# Antibody Fv mutations against KhpA

The target is the RNA-binding protein KhpA from Lactobacillaceae.

Target sequence: MSTNQNNRLSVDAVASLIQTLVQPLVSHPDAVSVQAEQGERFMNYSLTVAPDDIGEVIGRHGQVAQAIRTLVYSIRTVDQQKVRLIIVDENK

Starting Fv, with heavy chain (HC) and light chain (LC) each numbered sequentially: VH: QVQLVQSGAEVKKPGASVKVSCKAFGYIFINGQAHWVRQAPGQGLEWVGWIHFILGITRYAQKFQGRVTMTRDTSISTAYMELSRLRSDDTAVYYCARRTGSASGRYLDYWGQGTMVTVSS VL: DIQMTQSPSSVSASVGDRVTIACQASQSLDDYLNWYQQRPGKAPQLLIYKASSLESGVPSRFSGSGSGTDFTLTINSLQPEDFATYYCQQGETKHLTFGGGTKLEIK

All structures here are predicted, and every binding outcome is inferred from them rather than measured.

## Around target Pro24

After HC H52W/LC K94Y, the binder shows a large loss in predicted affinity relative to the starting design, which serves as the baseline. HC His52 in CDR-H2 hydrogen-bonds to the backbone of target Leu21 and rests against Pro24 and Leu25, while LC Lys94 in CDR-L3 lies against target Glu56. The candidate has no reliable bound pose. Tryptophan may be too bulky for the histidine's niche, but the mutations cannot be judged separately.

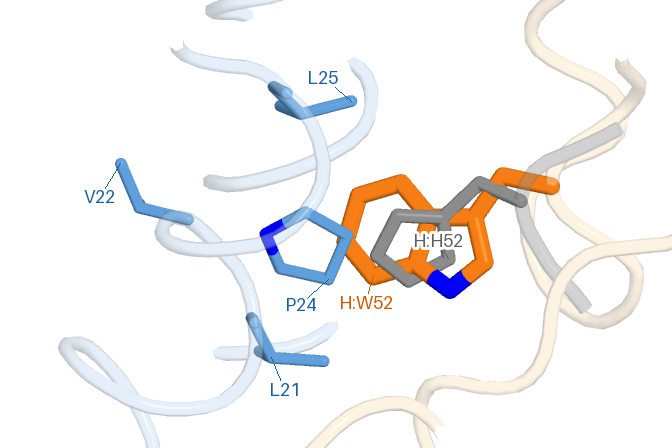
HC H52W beside target Leu21, Val22, Pro24 and Leu25, with the old side chain gray, the new one orange and target residues blue. Dashes in these pictures mark polar contacts in a single prediction; only those that persist from model to model count as bonds in the text.

Here HC Q33W/LC K94R is examined, and predicted binding is greatly diminished. HC Gln33 in CDR-H1 touches target Pro24 and hydrogen-bonds to its backbone. The candidate cannot be placed with confidence. Since arginine preserves the charge near target Glu56, the large, rigid tryptophan is the likelier cause.

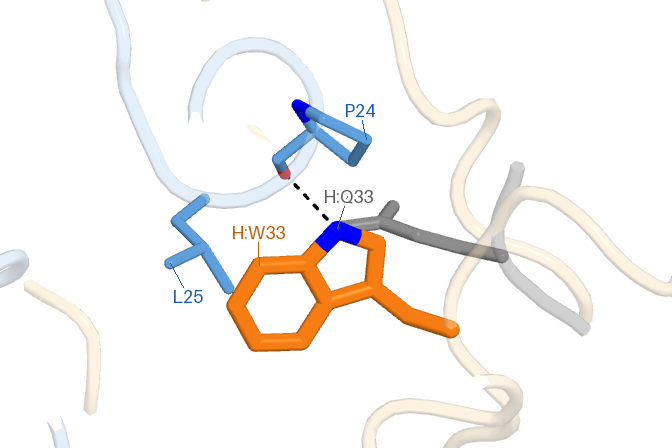
HC Q33W beside target Pro24 and Leu25.

In the prediction, HC L55I/G101D appears to compromise binding severely. HC Leu55 in CDR-H2 sits in a hydrophobic patch of target Leu21, Ile68 and Leu71, and HC Gly101 in CDR-H3 grazes target Gln23, Pro24 and Pro29. No dependable pose emerges. Isoleucine's branching may fit the patch poorly, or aspartate may put charge where there is little room.

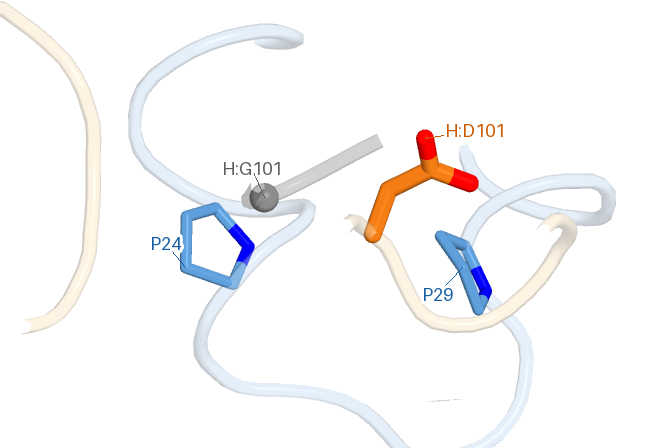
HC G101D overlaid on the baseline pose, near target Pro24 and Pro29.

Modelled binding after HC Q33Y/R99L moves far downward from the baseline. Both HC Gln33 and HC Arg99 in CDR-H3 hydrogen-bond to the backbone of target Pro24. Leucine has no side-chain donor and tyrosine holds its own much farther out, so both bonds may be lost, although the candidate's pose is too uncertain to tell.

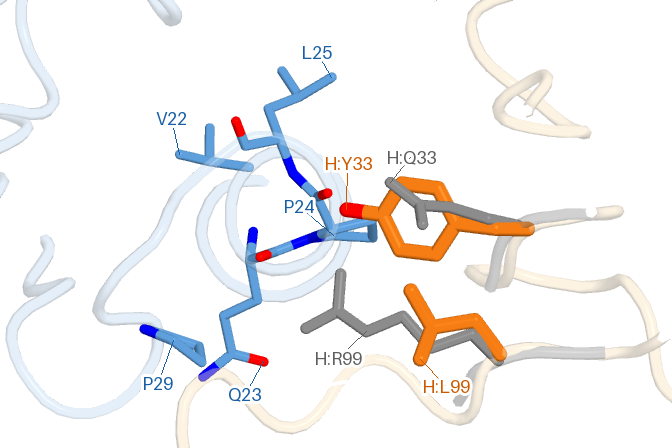
HC Q33Y/R99L overlaid on the baseline pose, with target Val22 to Leu25 and Pro29.

## CDR-H2 and the target helices

With HC L55G/G101N introduced, predicted affinity falls steeply. Glycine removes the side chain that covers target Leu21, Ile68 and Leu71, while asparagine adds bulk near target Pro24. No convincing complex forms, plausibly through lost hydrophobic burial, crowding or both.

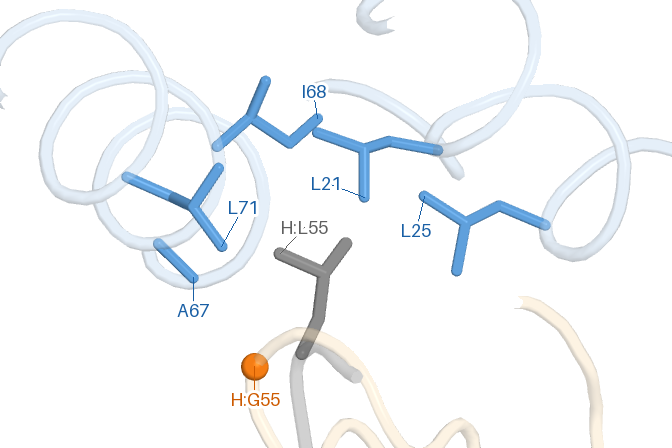
HC L55G overlaid on the baseline pose, facing target Leu21, Leu25, Ala67, Ile68 and Leu71.

After HC R59G/R106L, the binder shows a loss in computed affinity. In the baseline, HC Arg59 in CDR-H2 forms a salt bridge with target Glu56, and HC Arg106 in CDR-H3 leans on target Ser27 and hydrogen-bonds to it. Neither replacement can supply those polar interactions, which may be why the candidate lacks a trustworthy pose.

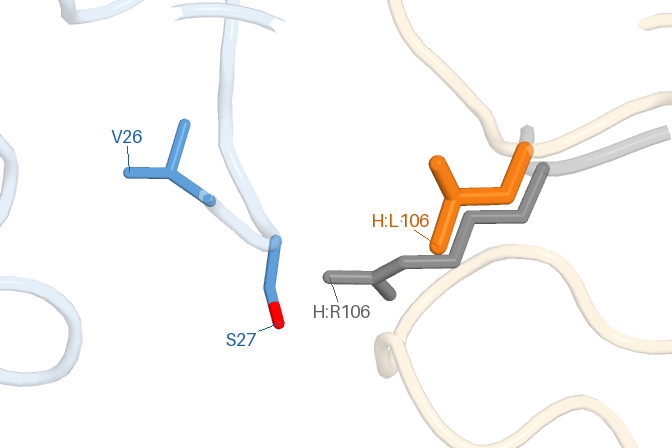
HC R106L beside target Val26 and Ser27.

The next candidate is HC I54E/I57R, and modelled binding is sharply diminished. Within CDR-H2, HC Ile54 contacts target Leu21, and HC Ile57 meets target Val64 and Ala67. The new arrangement is unresolved, but these nonpolar helical residues probably offer little to repay the cost of stripping water from charged side chains.

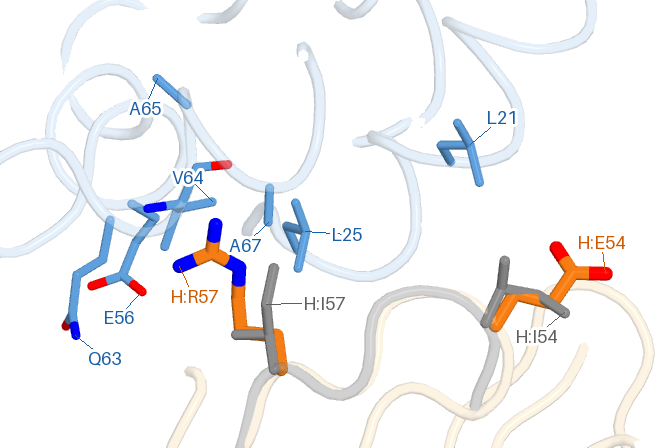
HC I54E/I57R overlaid on the baseline pose, with target residues including Leu21, Glu56, Val64 and Ala67.

## CDR-H1 and its neighbouring loops

As computed, HC N31D/G101S appears to weaken binding greatly. HC Asn31 in CDR-H1 rests on target Thr20, and aspartate keeps its shape while adding a charge. Serine adds only a small side chain at HC 101. With no reliable pose, contacts cannot explain why such modest changes cost so much.

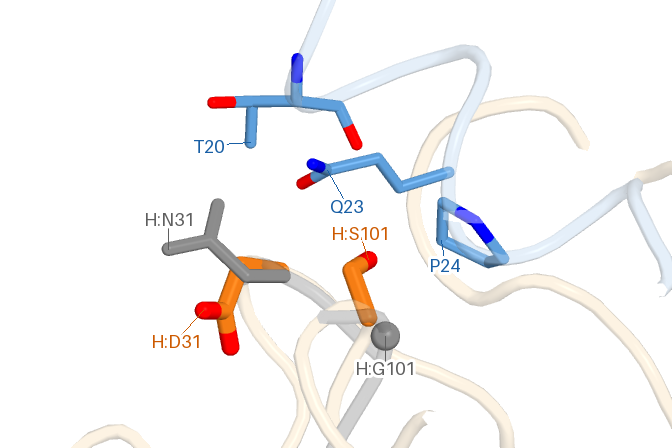
HC N31D/G101S overlaid on the baseline pose, near target Thr20, Gln23 and Pro24.

Predicted binding after HC G101L/LC Y32S moves steeply downward. LC Tyr32 in CDR-L1 only brushes target Ser27 and His28 in the baseline, and the candidate finds no settled placement. Aspartate, asparagine, serine and leucine at HC 101 all accompany large losses, suggesting that the loop needs glycine's small size or flexibility, though each comes with a second mutation.

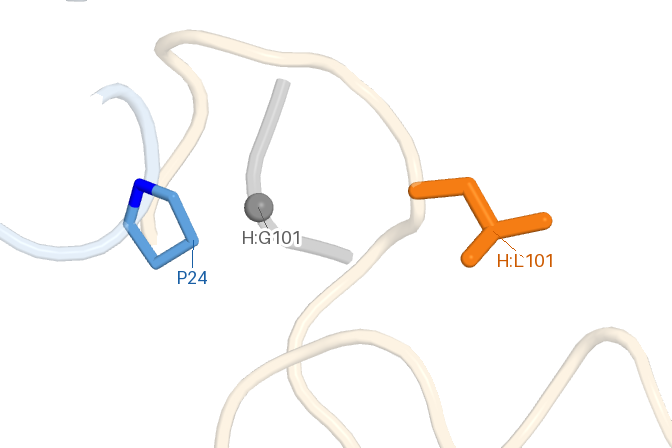
HC G101L overlaid on the baseline pose, beside target Pro24.

With HC N31Y/Q33M introduced, predicted affinity rises greatly. HC Tyr31 keeps the contact with target Thr20. HC Met33 gives up the hydrogen bond to target Pro24 but lies against both Pro24 and Leu25, and LC Tyr32 gains a hydrogen bond to the backbone of target Ser27. A flexible, nonpolar methionine plausibly suits this surface better than an amide, and tyrosine offers a broader face to the helix, but neither can take sole credit. Both mutations enter the baseline.

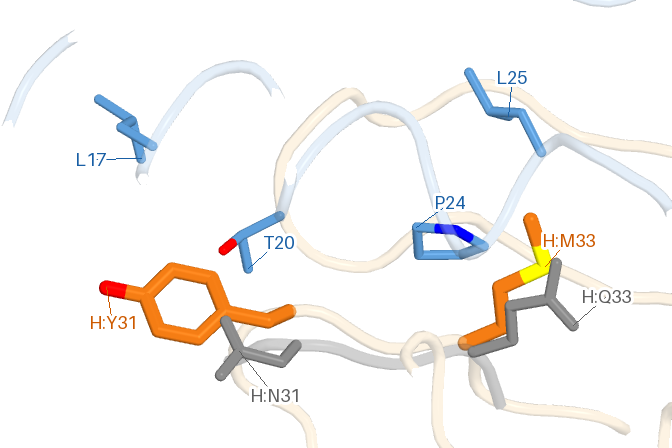
HC N31Y/Q33M with target Leu17, Thr20, Pro24 and Leu25.

## Target Ser27 and Pro29

After LC E92R/K94P, the binder shows a gain in predicted affinity over the baseline. LC Glu92 in CDR-L3 hardly reaches target Ser27, whereas arginine hydrogen-bonds to it through both backbone and side chain and forms a salt bridge with target Asp52. LC Pro94 stays against target Glu56 but gives up the salt bridge that lysine makes in the baseline. The charge reversal near an acidic target residue may outweigh that loss, and proline may steady the loop. Both mutations are carried forward.

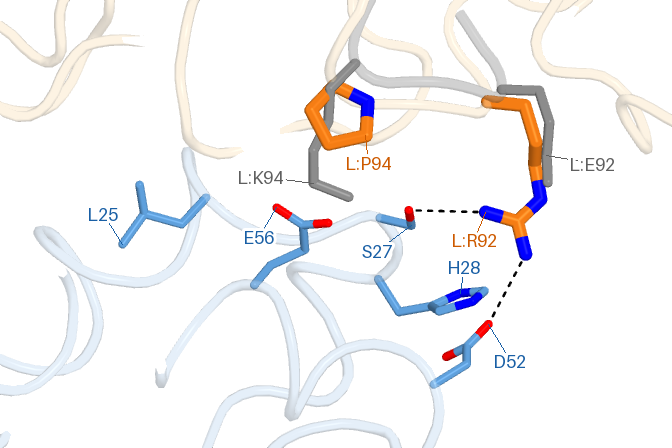
LC E92R/K94P with target Leu25, Ser27, His28, Asp52 and Glu56.

Here HC M33I/S104W is examined, and computed binding is greatly diminished. HC Ile33 retains target Pro24 but loses Leu25. In CDR-H3, HC Ser104 rests on target Pro29, whereas tryptophan meets Asp30 instead. Target Ser27 also loses its contacts with HC Arg106 and its hydrogen bond from LC Tyr32, so the mutations may displace the binder around this loop.

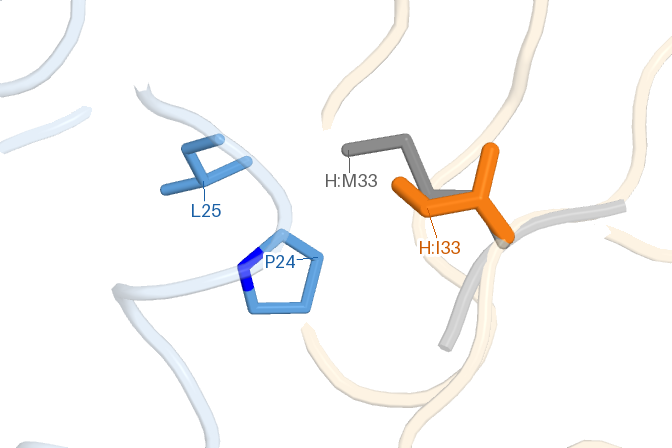
HC M33I beside target Pro24 and Leu25.

In the prediction, HC Y31F/S102D appears to compromise binding. HC Tyr31 touches target Leu17 and Thr20 in the current baseline. Phenylalanine keeps both and adds Leu21, while HC His52 stops packing against that residue. HC 102 in CDR-H3 skims target Gln23 and Pro29 as either serine or aspartate, and LC Tyr32 gains a hydrogen bond to target His28. These contacts do not readily explain the decline.

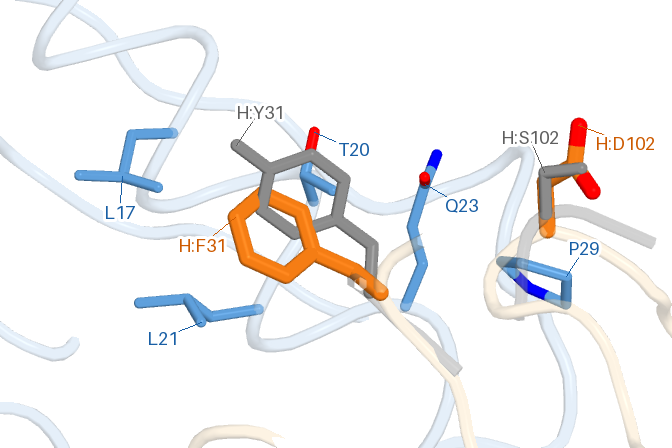
HC Y31F/S102D with target Leu17, Thr20, Leu21, Gln23 and Pro29.

Modelled binding after HC S102A/S104Y moves downward. HC Ala102 remains at the fringe of target Gln23 and Pro29, and HC Tyr104 sits on target Pro29 as serine does. The contacts give no explanation, though small polar serines may help the loop hold its shape.

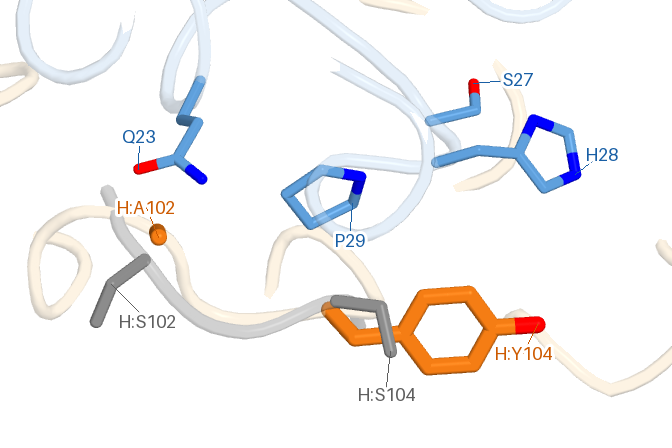
HC S102A/S104Y near target Gln23, Ser27, His28 and Pro29.

## Target Glu56 and the light chain

With HC R59L/LC P94A introduced, predicted affinity holds about steady, and the baseline is kept. HC Leu59 loses the salt bridge to target Glu56 and makes no lasting target contact, while LC Ala94 only grazes that glutamate. This suggests that Glu56 contributes little in this background, as is common for exposed charges.

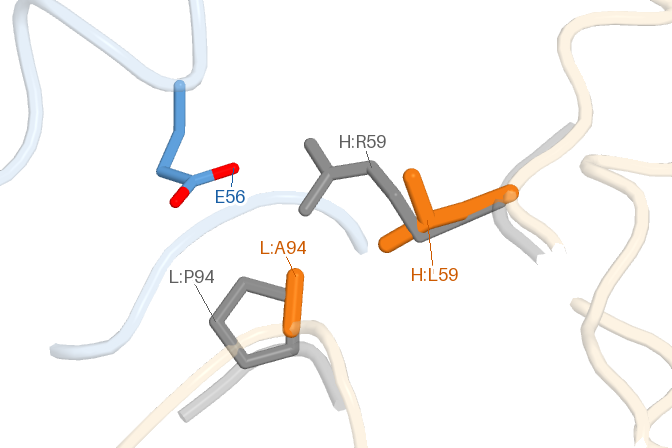
HC R59L/LC P94A beside target Glu56.

After HC M33L/LC P94N, the binder shows rough parity in computed affinity with the baseline, which stays unchanged. HC Leu33 keeps target Pro24 but loses Leu25. LC Asn94 still lies against target Glu56 and adds hydrogen bonds to it and to the Leu25 backbone. The new bonds may offset the lost packing, or both changes may matter little.

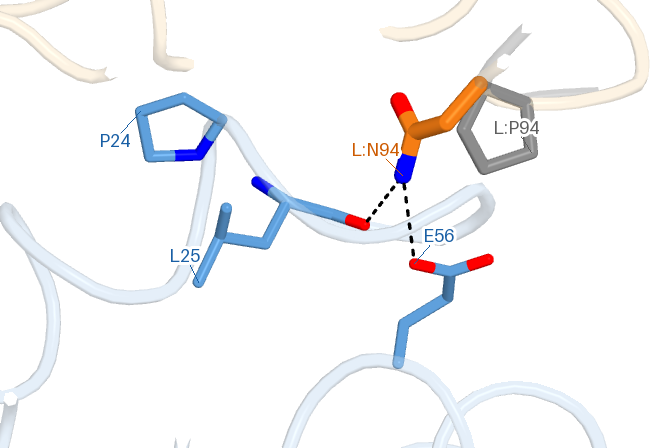
LC P94N with target Pro24, Leu25 and Glu56.

The next candidate is HC A103L/LC P94T, and predicted binding is diminished. HC Ala103 in CDR-H3 scarcely meets target Pro29, whereas leucine presses against Gln23 and Pro29. LC Thr94 leaves target Glu56 and only brushes Pro24, Leu25 and Val26. Elsewhere, HC Met33 loses target Leu25, HC Ser104 loses target Pro29, and HC Arg106 loses its hydrogen bond to target Ser27. The added local packing seems to come at the expense of the wider fit.

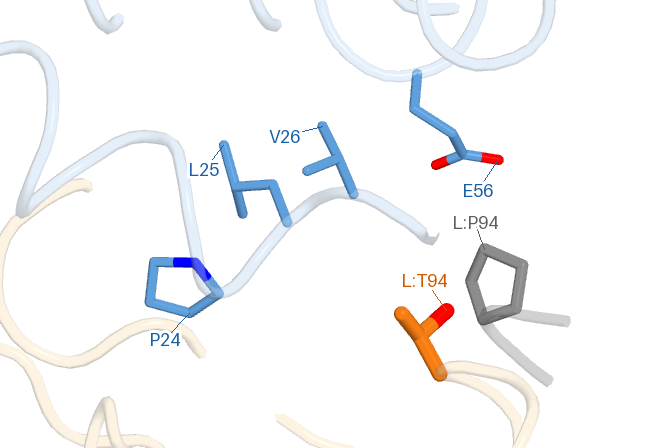
LC P94T with target Pro24, Leu25, Val26 and Glu56.

As modelled, HC G32D/LC Y32R appears to compromise binding severely. HC Gly32 in CDR-H1 lightly touches target Pro24, and aspartate finds no stable target partner. LC Arg32 trades tyrosine's packing and hydrogen bond at target Ser27 for a salt bridge with target Asp30. HC Met33, His52 and Ser104 lose their packing against target Leu25, Leu21 and Pro29, respectively. The new charge pair apparently cannot make up for a looser central interface.

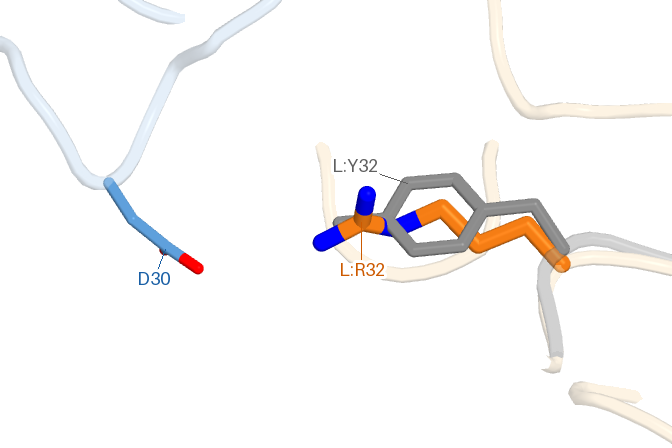
LC Y32R beside target Asp30, with the baseline binder overlaid on the candidate's pose.

## The whole interface

The best design overall carries HC N31Y/Q33M and LC E92R/K94P. It is predicted to bind far better than the starting Fv, with a confidently modelled interface.

Final sequence: VH: QVQLVQSGAEVKKPGASVKVSCKAFGYIFIYGMAHWVRQAPGQGLEWVGWIHFILGITRYAQKFQGRVTMTRDTSISTAYMELSRLRSDDTAVYYCARRTGSASGRYLDYWGQGTMVTVSS VL: DIQMTQSPSSVSASVGDRVTIACQASQSLDDYLNWYQQRPGKAPQLLIYKASSLESGVPSRFSGSGSGTDFTLTINSLQPEDFATYYCQQGRTPHLTFGGGTKLEIK

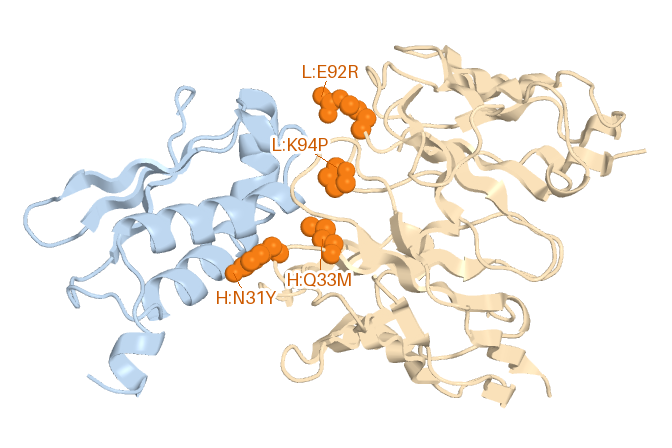
The final complex, with the target pale blue, the binder pale orange and the side chains that differ from the start as orange spheres.

The predictions favor nonpolar side chains over the target's helical face. HC Ile54, Leu55 and Ile57 together cover target Leu21, Val64, Ala67, Ile68 and Leu71, and aromatic HC Tyr31 meets target Leu17 and Thr20. Flexible HC Met33 spans target Pro24 and Leu25, with HC Trp50 also on Leu25. Hydrogen-bonding side chains at HC His52 and Arg99 hold the target backbone alongside.

Around target Ser27, the predictions favor hydrogen-bond donors: HC Arg106, LC Tyr32 and LC Arg92, whose positive charge also pairs with target Asp52. The contacts with target Glu56 look more negotiable, since some candidates that change HC 59 or LC 94 keep their predicted affinity.

Because the mutations come in pairs, lessons about single positions remain inferences. With that caveat, the predictions favor keeping glycine at HC 32 and 101 and small residues at HC 102 to 104. They argue against aromatic side chains at HC 33, extra bulk at HC 52, charges on the hydrophobic part of CDR-H2, and new peripheral contacts that cost the hydrogen bonds to target Ser27.